Interviewer: The target is a bacterial EVE domain-containing protein: MNYWLFKSEPDAWSWDQQKAKGAVGEEWDGIRNYQARNNMRKMQLGDQGFFYHSNKGLEIVGIVEVCALSHPDSTTDDERWDCVDIKAVKDMPIPVTLKQVKNTPELAEMALVKSMRLSVQPVTEKEWKLVCKMGGL

The starting minibinder is: QKRVFSKREIEVFSDALAVFMDQGGEFSAASFHAYLKEVVASGGASPELAALAGSMDEAEVAQMLDLLDRELEREQREHFLYAKNGLEPQQQ

Predicted complex (target, then binder):
């Protein structure tokens, strides 16, 4: 099982909106970054991810699950771009802020800290467990 | 001293980058510059790519990658809003 982090500006697509999609989930379309695209191509069904509010919030607010593998992004004819589908699994009981992550030495190498412009990121199992613990799970 | 790239040079570089990334290449100036040298040396580069790659050092590769990365980031922000809100920016 692999672990991921998905960034979304809450004014564009919020955690509440993601939860409203229920078990059907939502295409994570509109990605135009080669690294993010290549990360999506590595995902497997049932992989878990953090839902992170970027821009306004700067916090991990929920946990999602990959429910469809990488496939062509329907919002463009450009064959370079893919999307996956994700569905909401549960709230993070206590949102974990970027500031908390940056202030945690064991998370210093986390992509959320090191790769600020990457919107779909890998998370190591060690990082996953620690962030979940920080969030009350 | 910042180099100015033509529209055609940007296209040639972008096409090469797409191939490199499809092969699982690392998005870094060092890795892509090494790839470009290897493709040119093996005879796998088009004449345009060979000329462009031969004219660039690693700092210029970094400059071009930054330019492309920023353009793609801008496009992603616009498309992410469109995809979730169901609107084309041009159609509004």
């Amino acid at each position: 099982m692999n672990y991921w982090l998905f960034k979304s500006e809450p004014d564009a697509w919020s955690w509440d909106q993601q939860k409203a999609k229920g078990a059907v989930g939502e295409e994570w379309d509109g990605i135009r970054n080669y690294q993010a695209r290549n990360n999506m191509r590595k995902m497997q069904l049932g992989d878990q991810g953090f839902f992170y509010h970027s821009n306004k919030g700067l916090e991990i607010v929920g946990i999602v699950e990959v429910c469809a593998l990488s496939h062509p992004d329907s919002t463009t004819d450009d064959e370079r771009w893919d999307c996956v589908d994700i569905k909401a699994v549960k709230d993070m009981p206590i949102p974990v802020t970027l500031k908390q992550v940056k202030n945690t030495p064991e998370l210093a190498e986390m992509a959320l800290v090191k790769s600020m412009r990457l919107s779909v990121q890998p998370v190591t199992e060690k990082e996953w467990k620690l962030v979940c613990k920080m969030g009350g799970l | 001293q910042k180099r100015v790239f033509s529209k055609r040079e940007i296209e040639v570089f972008s096409d090469a980058l797409a191939v490199f990334m499809d092969q699982g290449g690392e998005f870094s100036a060092a890795s892509f510059h090494a790839y470009l040298k290897e493709v040119v040396a093996s005879g796998g580069a088009s004449p345009e790519l060979a000329a462009l790659a031969g004219s660039m050092d690693e700092a210029e590769v970094a400059q071009m990658l930054d330019l492309l990365d920023r353009e793609l980031e801008r496009e992603q922000r616009e498309h992410f809003l469109y995809a979730k809100n169901g609107l084309e920016p041009q159609q509004q």

Where do they meet?

Designer: Binder helix 1 lies against the target helix carrying Tyr34, while helix 4 runs from target Arg117, past Arg32, to Trp13. All structures and outcomes here are computed predictions, unverified by measurement.

Interviewer: Describe the predicted binding consequence of D22G or two.

Designer: Steep decline. Asp22, in helix 1, forms salt bridges with target Arg37 and Arg41, and with glycine the binder cannot be placed reliably. Losing the charge and loosening the helix may both matter. The start remains the running best.

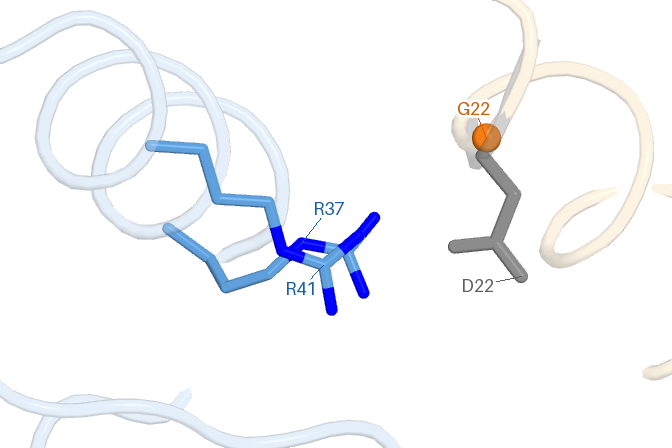
D22G overlaid on the earlier pose, with the old side chain gray, the new residue orange, and target Arg37 and Arg41 blue. In every panel, a dashed line is a polar contact in that particular model; the discussion ignores those that don't recur across predictions.

Interviewer: Is binding lost with A18G and A83H?

Designer: No, a gain is predicted, making this the running best. In helix 1, Ala18 rests against target Tyr34, which Gly18 only grazes. In helix 4, Ala83 brushes target Asp29 and Thr75, while His83 finds no lasting partner. Contacts elsewhere come and go, without clearly explaining the gain or crediting either substitution.

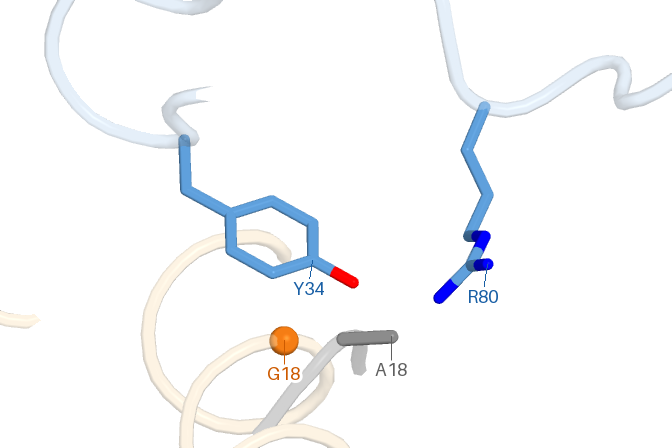
A18G beside target Tyr34 and Arg80.

Interviewer: Is binding diminished in the R70D variant?

Designer: Yes, predicted binding is diminished, so Arg70 stays. Aspartate turns a like-charge encounter with target Arg117 into a salt bridge, but binder Glu73, one turn along helix 4, loses its own. The acids may compete for one partner.

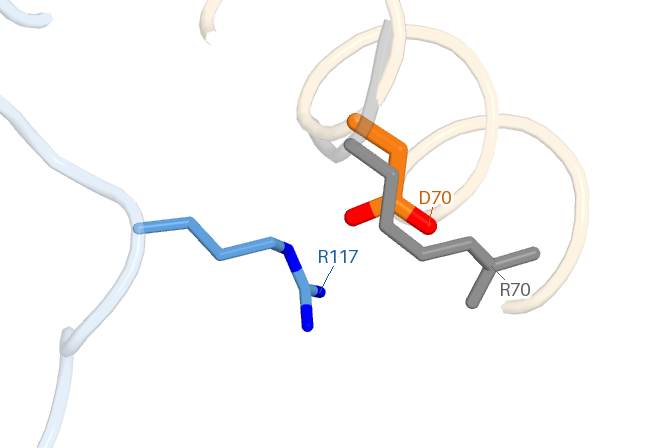
R70D beside target Arg117.

Interviewer: Does M21R improve binding?

Designer: No, it makes modelled binding far worse. Met21, in helix 1, lies against target Tyr34 and Gln35, with a backbone hydrogen bond to Asn38. The arginine variant has no dependable placement, suggesting that a long cation cannot replace that packing.

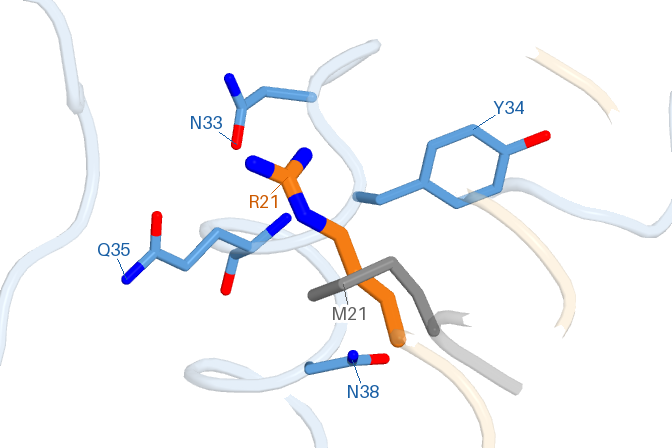
M21R with target Asn33, Tyr34, Gln35 and Asn38.

Interviewer: What are M21E and L72A together likely to do to binding?

Designer: Likely nothing, so the running best stands. Glu21 keeps the contacts with target Tyr34 and Asn38 but loses Gln35. Ala72, in helix 4, touches target Arg32 and Asn33 as leucine does, and new contacts appear elsewhere. The substitutions could be neutral or could cancel.

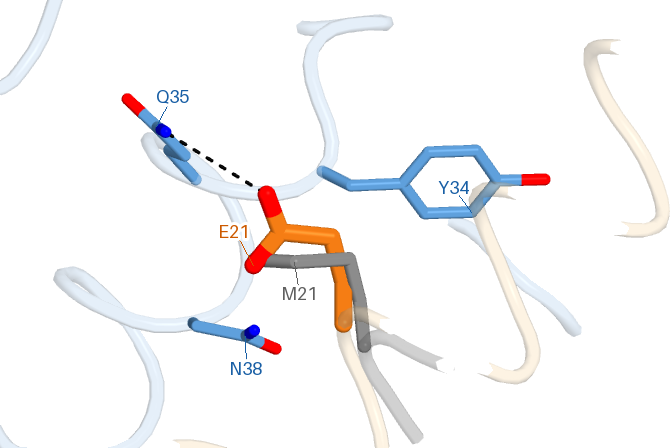
M21E with target Tyr34, Gln35 and Asn38.

Interviewer: Describe the predicted binding consequence of F27A with H79F.

Designer: Decline. Shortening the binder's loop residue Phe27 nearly removes its contact with target Gln35. In helix 4, Phe79 still covers target Asp29, Gly30 and Thr75, but cannot make histidine's hydrogen bond to Asp29. Either loss could be responsible, and neither substitution is kept.

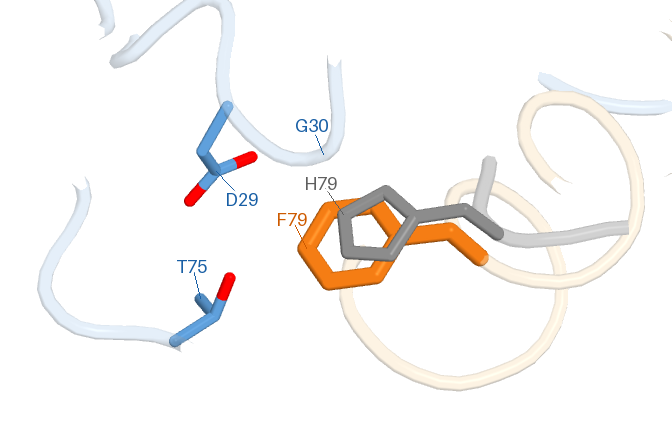
H79F with target Asp29, Gly30 and Thr75.

Interviewer: Is binding lost with L72A alone?

Designer: No, a large gain is predicted, and this becomes the running best. Alanine retains the contacts with target Arg32 and Asn33. Meanwhile binder Ser14 gains a backbone hydrogen bond to target Tyr34, Asp15 pairs with target Arg80, and Glu75 meets target Arg32. The smaller side chain probably lets both helices settle closer. It also follows that M21E offsets this benefit in the earlier round.

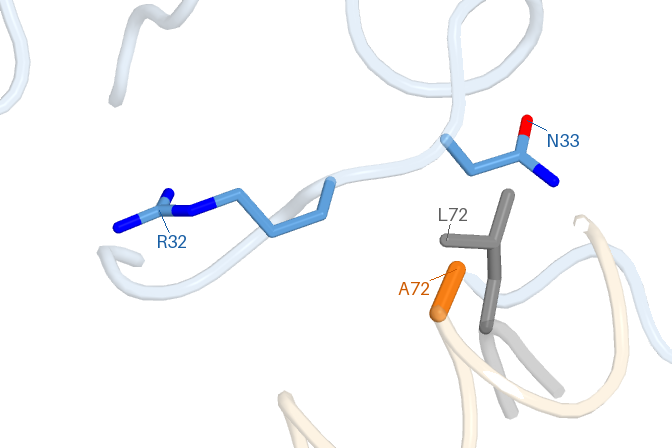
L72A beside target Arg32 and Asn33.

Interviewer: Is binding diminished with Q76N and F80N?

Designer: Yes, in the prediction, so neither carries forward. In helix 4, Gln76 hydrogen-bonds to target Ser119 and the Lys7 backbone; the shorter Asn76 bonds to the Gly30 backbone instead. Phe80 nestles among target Ser8, Ala12, Trp13 and Trp28, whereas Asn80 touches only Ala12 and Trp13. Both replacements seem to lack reach.

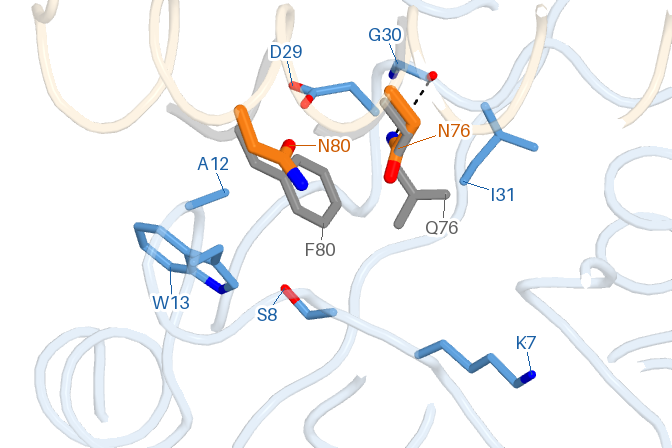
F80N and Q76N with target Lys7, Ser8, Ala12, Trp13, Gly30 and Ile31.

Interviewer: Does D66A with E73G improve binding?

Designer: No, it worsens predicted binding. Ala66 gives up aspartate's salt bridge to target Arg117. Glu73 only skims target Met116 and Arg117 here, but glycine has no stable contact and may also destabilize helix 4. Both acids stay.

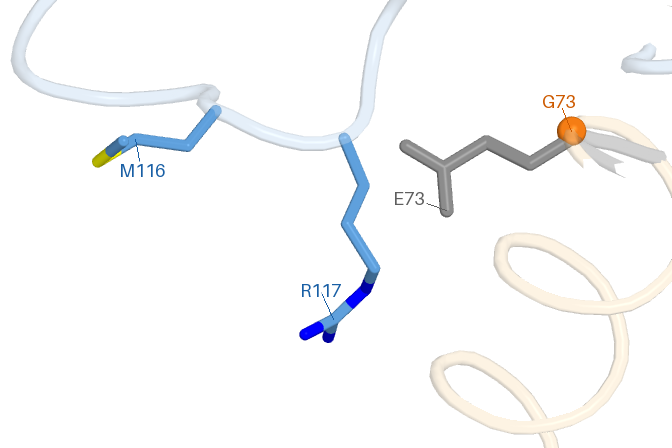
E73G beside target Met116 and Arg117.

Interviewer: What are R70N and F80L likely to do to binding?

Designer: Likely diminish it, so both are dropped. Asn70 retains little of arginine's contact with target Arg117. Leu80 holds target Ala12 and Trp13 but loses Ser8 and Trp28. Hydrophobicity alone may not replace the ring, though this round cannot separate the effects.

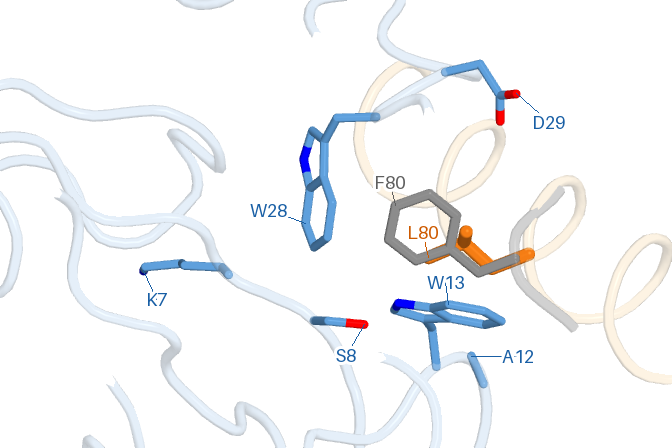
F80L with target Lys7, Ser8, Ala12, Trp13, Trp28 and Asp29.

Interviewer: Give me a verdict on the predicted binding consequence of F27H with E75H.

Designer: Improvement. His27 preserves the ring contact with target Gln35 and adds a hydrogen bond to it. In helix 4, His75 keeps glutamate's contact with target Arg32, while also touching Gly30 and bonding to its backbone. Rings that both pack and bond plausibly suit these polar spots. The pair joins the running best.

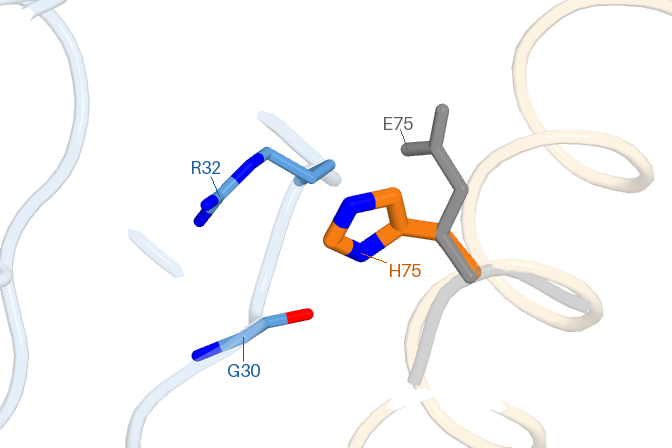
E75H beside target Gly30 and Arg32.

Interviewer: Is binding lost with M21W and D66E?

Designer: Yes, modelled binding declines sharply. Trp21 still meets target Tyr34 and Gln35, but the backbone bond to Asn38 disappears, and binder His27 loses its hold on Gln35. Glu66 preserves the salt bridge to target Arg117, so I suspect tryptophan's bulk, although it is not isolated.

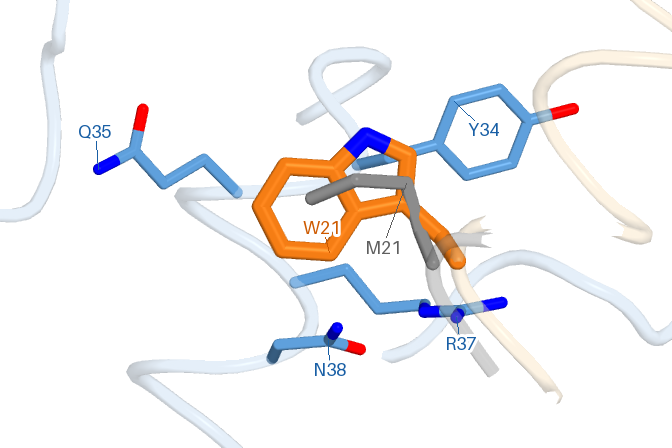
M21W with target Tyr34, Gln35, Arg37 and Asn38.

Interviewer: Is binding diminished in the M21V variant?

Designer: Yes, it is expected to weaken. Valine touches target Tyr34 but loses Gln35 and Asn38. With arginine, glutamate and tryptophan also in view, this position appears to prefer something long, flexible and uncharged. Met21 stays.

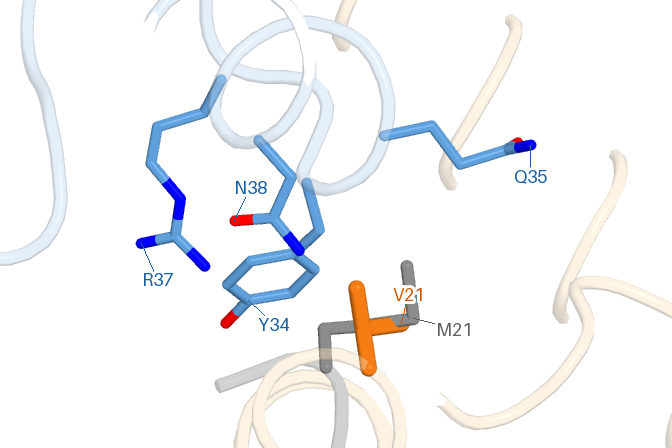
M21V with target Tyr34, Gln35, Arg37 and Asn38.

Interviewer: Does A72V improve binding?

Designer: No, computed binding is worse. Valine contacts target Arg32 and Asn33 as alanine does, but binder Ser14 loses its backbone bond to target Tyr34, and His27 its bond to target Gln35. Like leucine, valine may prop the binder away, so alanine remains.

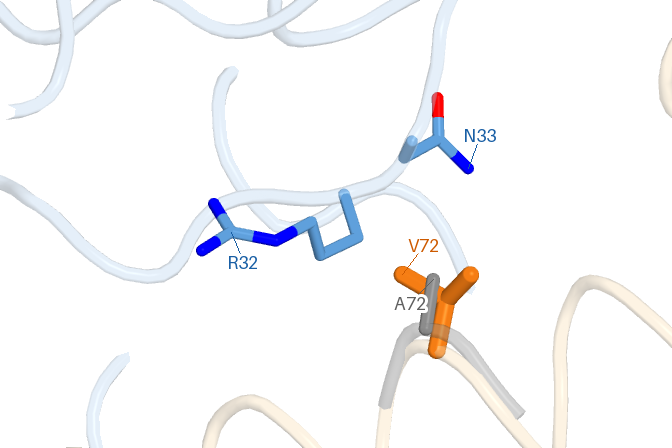
A72V beside target Arg32 and Asn33.

Interviewer: What are E73R and F80Y likely to do to binding?

Designer: Likely diminish it. In the running best, Glu73 forms a salt bridge with target Arg117. Arg73 forfeits that and approaches the positive target Lys7, despite bonding to Ser54. Tyr80 bonds to the target's Asp29 backbone but leaves Ser8 and Trp28. The new bonds apparently fail to compensate, and neither substitution stays.

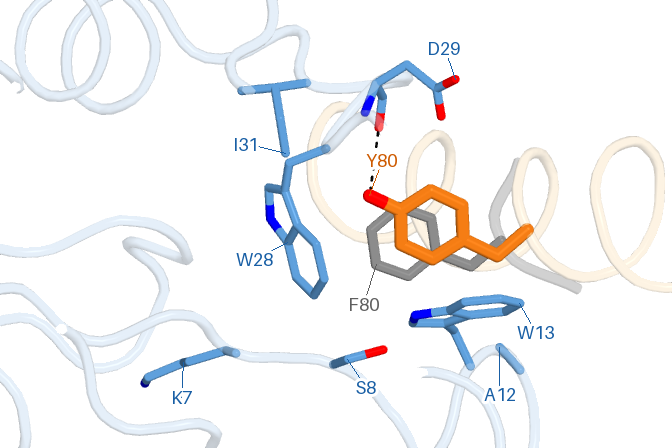
F80Y with target Ser8, Ala12, Trp13, Trp28 and Asp29.

Interviewer: Describe the predicted binding consequence of H75T.

Designer: Decline. Threonine still touches target Arg32, but loses both the packing and the backbone bond at Gly30. That suggests His75 contributes in its own right, and it is retained.

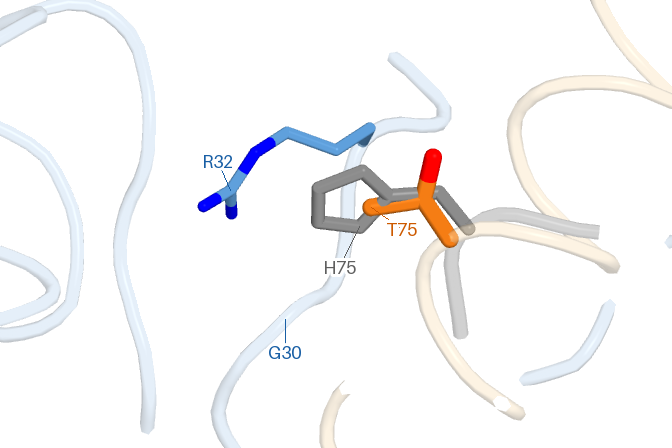
H75T beside target Gly30 and Arg32.

Interviewer: Is binding lost with E73I and H79N?

Designer: No, it is predicted to be roughly preserved. Ile73 loses the salt bridge to target Arg117. Asn79 leaves target Thr75, but keeps a hydrogen bond to Asp29 and adds another to its backbone, while binder His75 switches its bond from target Gly30 to Arg32. Gains and losses may balance, and the running best is unchanged.

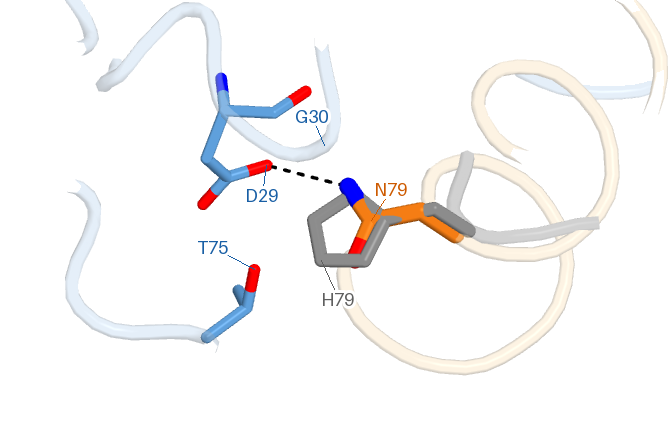
H79N with target Asp29, Gly30 and Thr75.

Interviewer: Which design ranks best overall?

Designer: The one carrying A18G, F27H, L72A, E75H and A83H, predicted to bind far better than the start: QKRVFSKREIEVFSDALGVFMDQGGEHSAASFHAYLKEVVASGGASPELAALAGSMDEAEVAQMLDLLDREAERHQREHFLYHKNGLEPQQQ

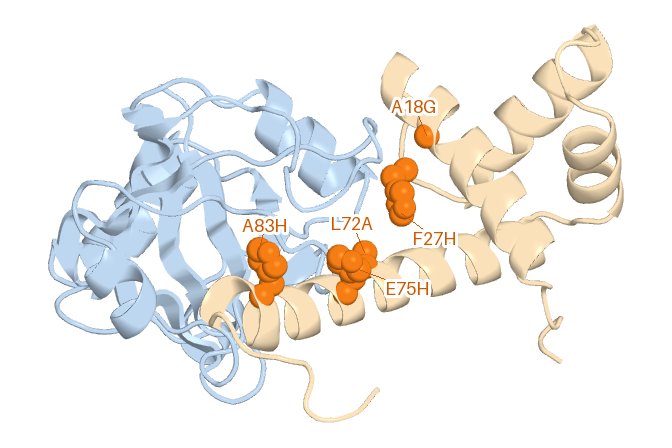
The final complex, with the target pale blue, the binder pale orange, and side chains differing from the start as orange spheres.

Interviewer: What does this target want from a binder?

Designer: In helix 1, the predictions favor methionine at 21 against target Tyr34 and Gln35, and an acid at 22 facing target Arg37. In helix 4, they favor a small alanine at 72 beside target Arg32 and Asn33, and histidine at 75 reaching target Gly30.

Paired substitutions give less certain support for histidine at 27, glutamine at 76, a hydrogen-bonding side chain at 79, phenylalanine at 80 against target Trp13 and Trp28, and an acid at 66 facing target Arg117. The predictions argue against glycine at 22, charged, branched or bulky residues at 21, larger side chains at 72, and an extra acid at 70.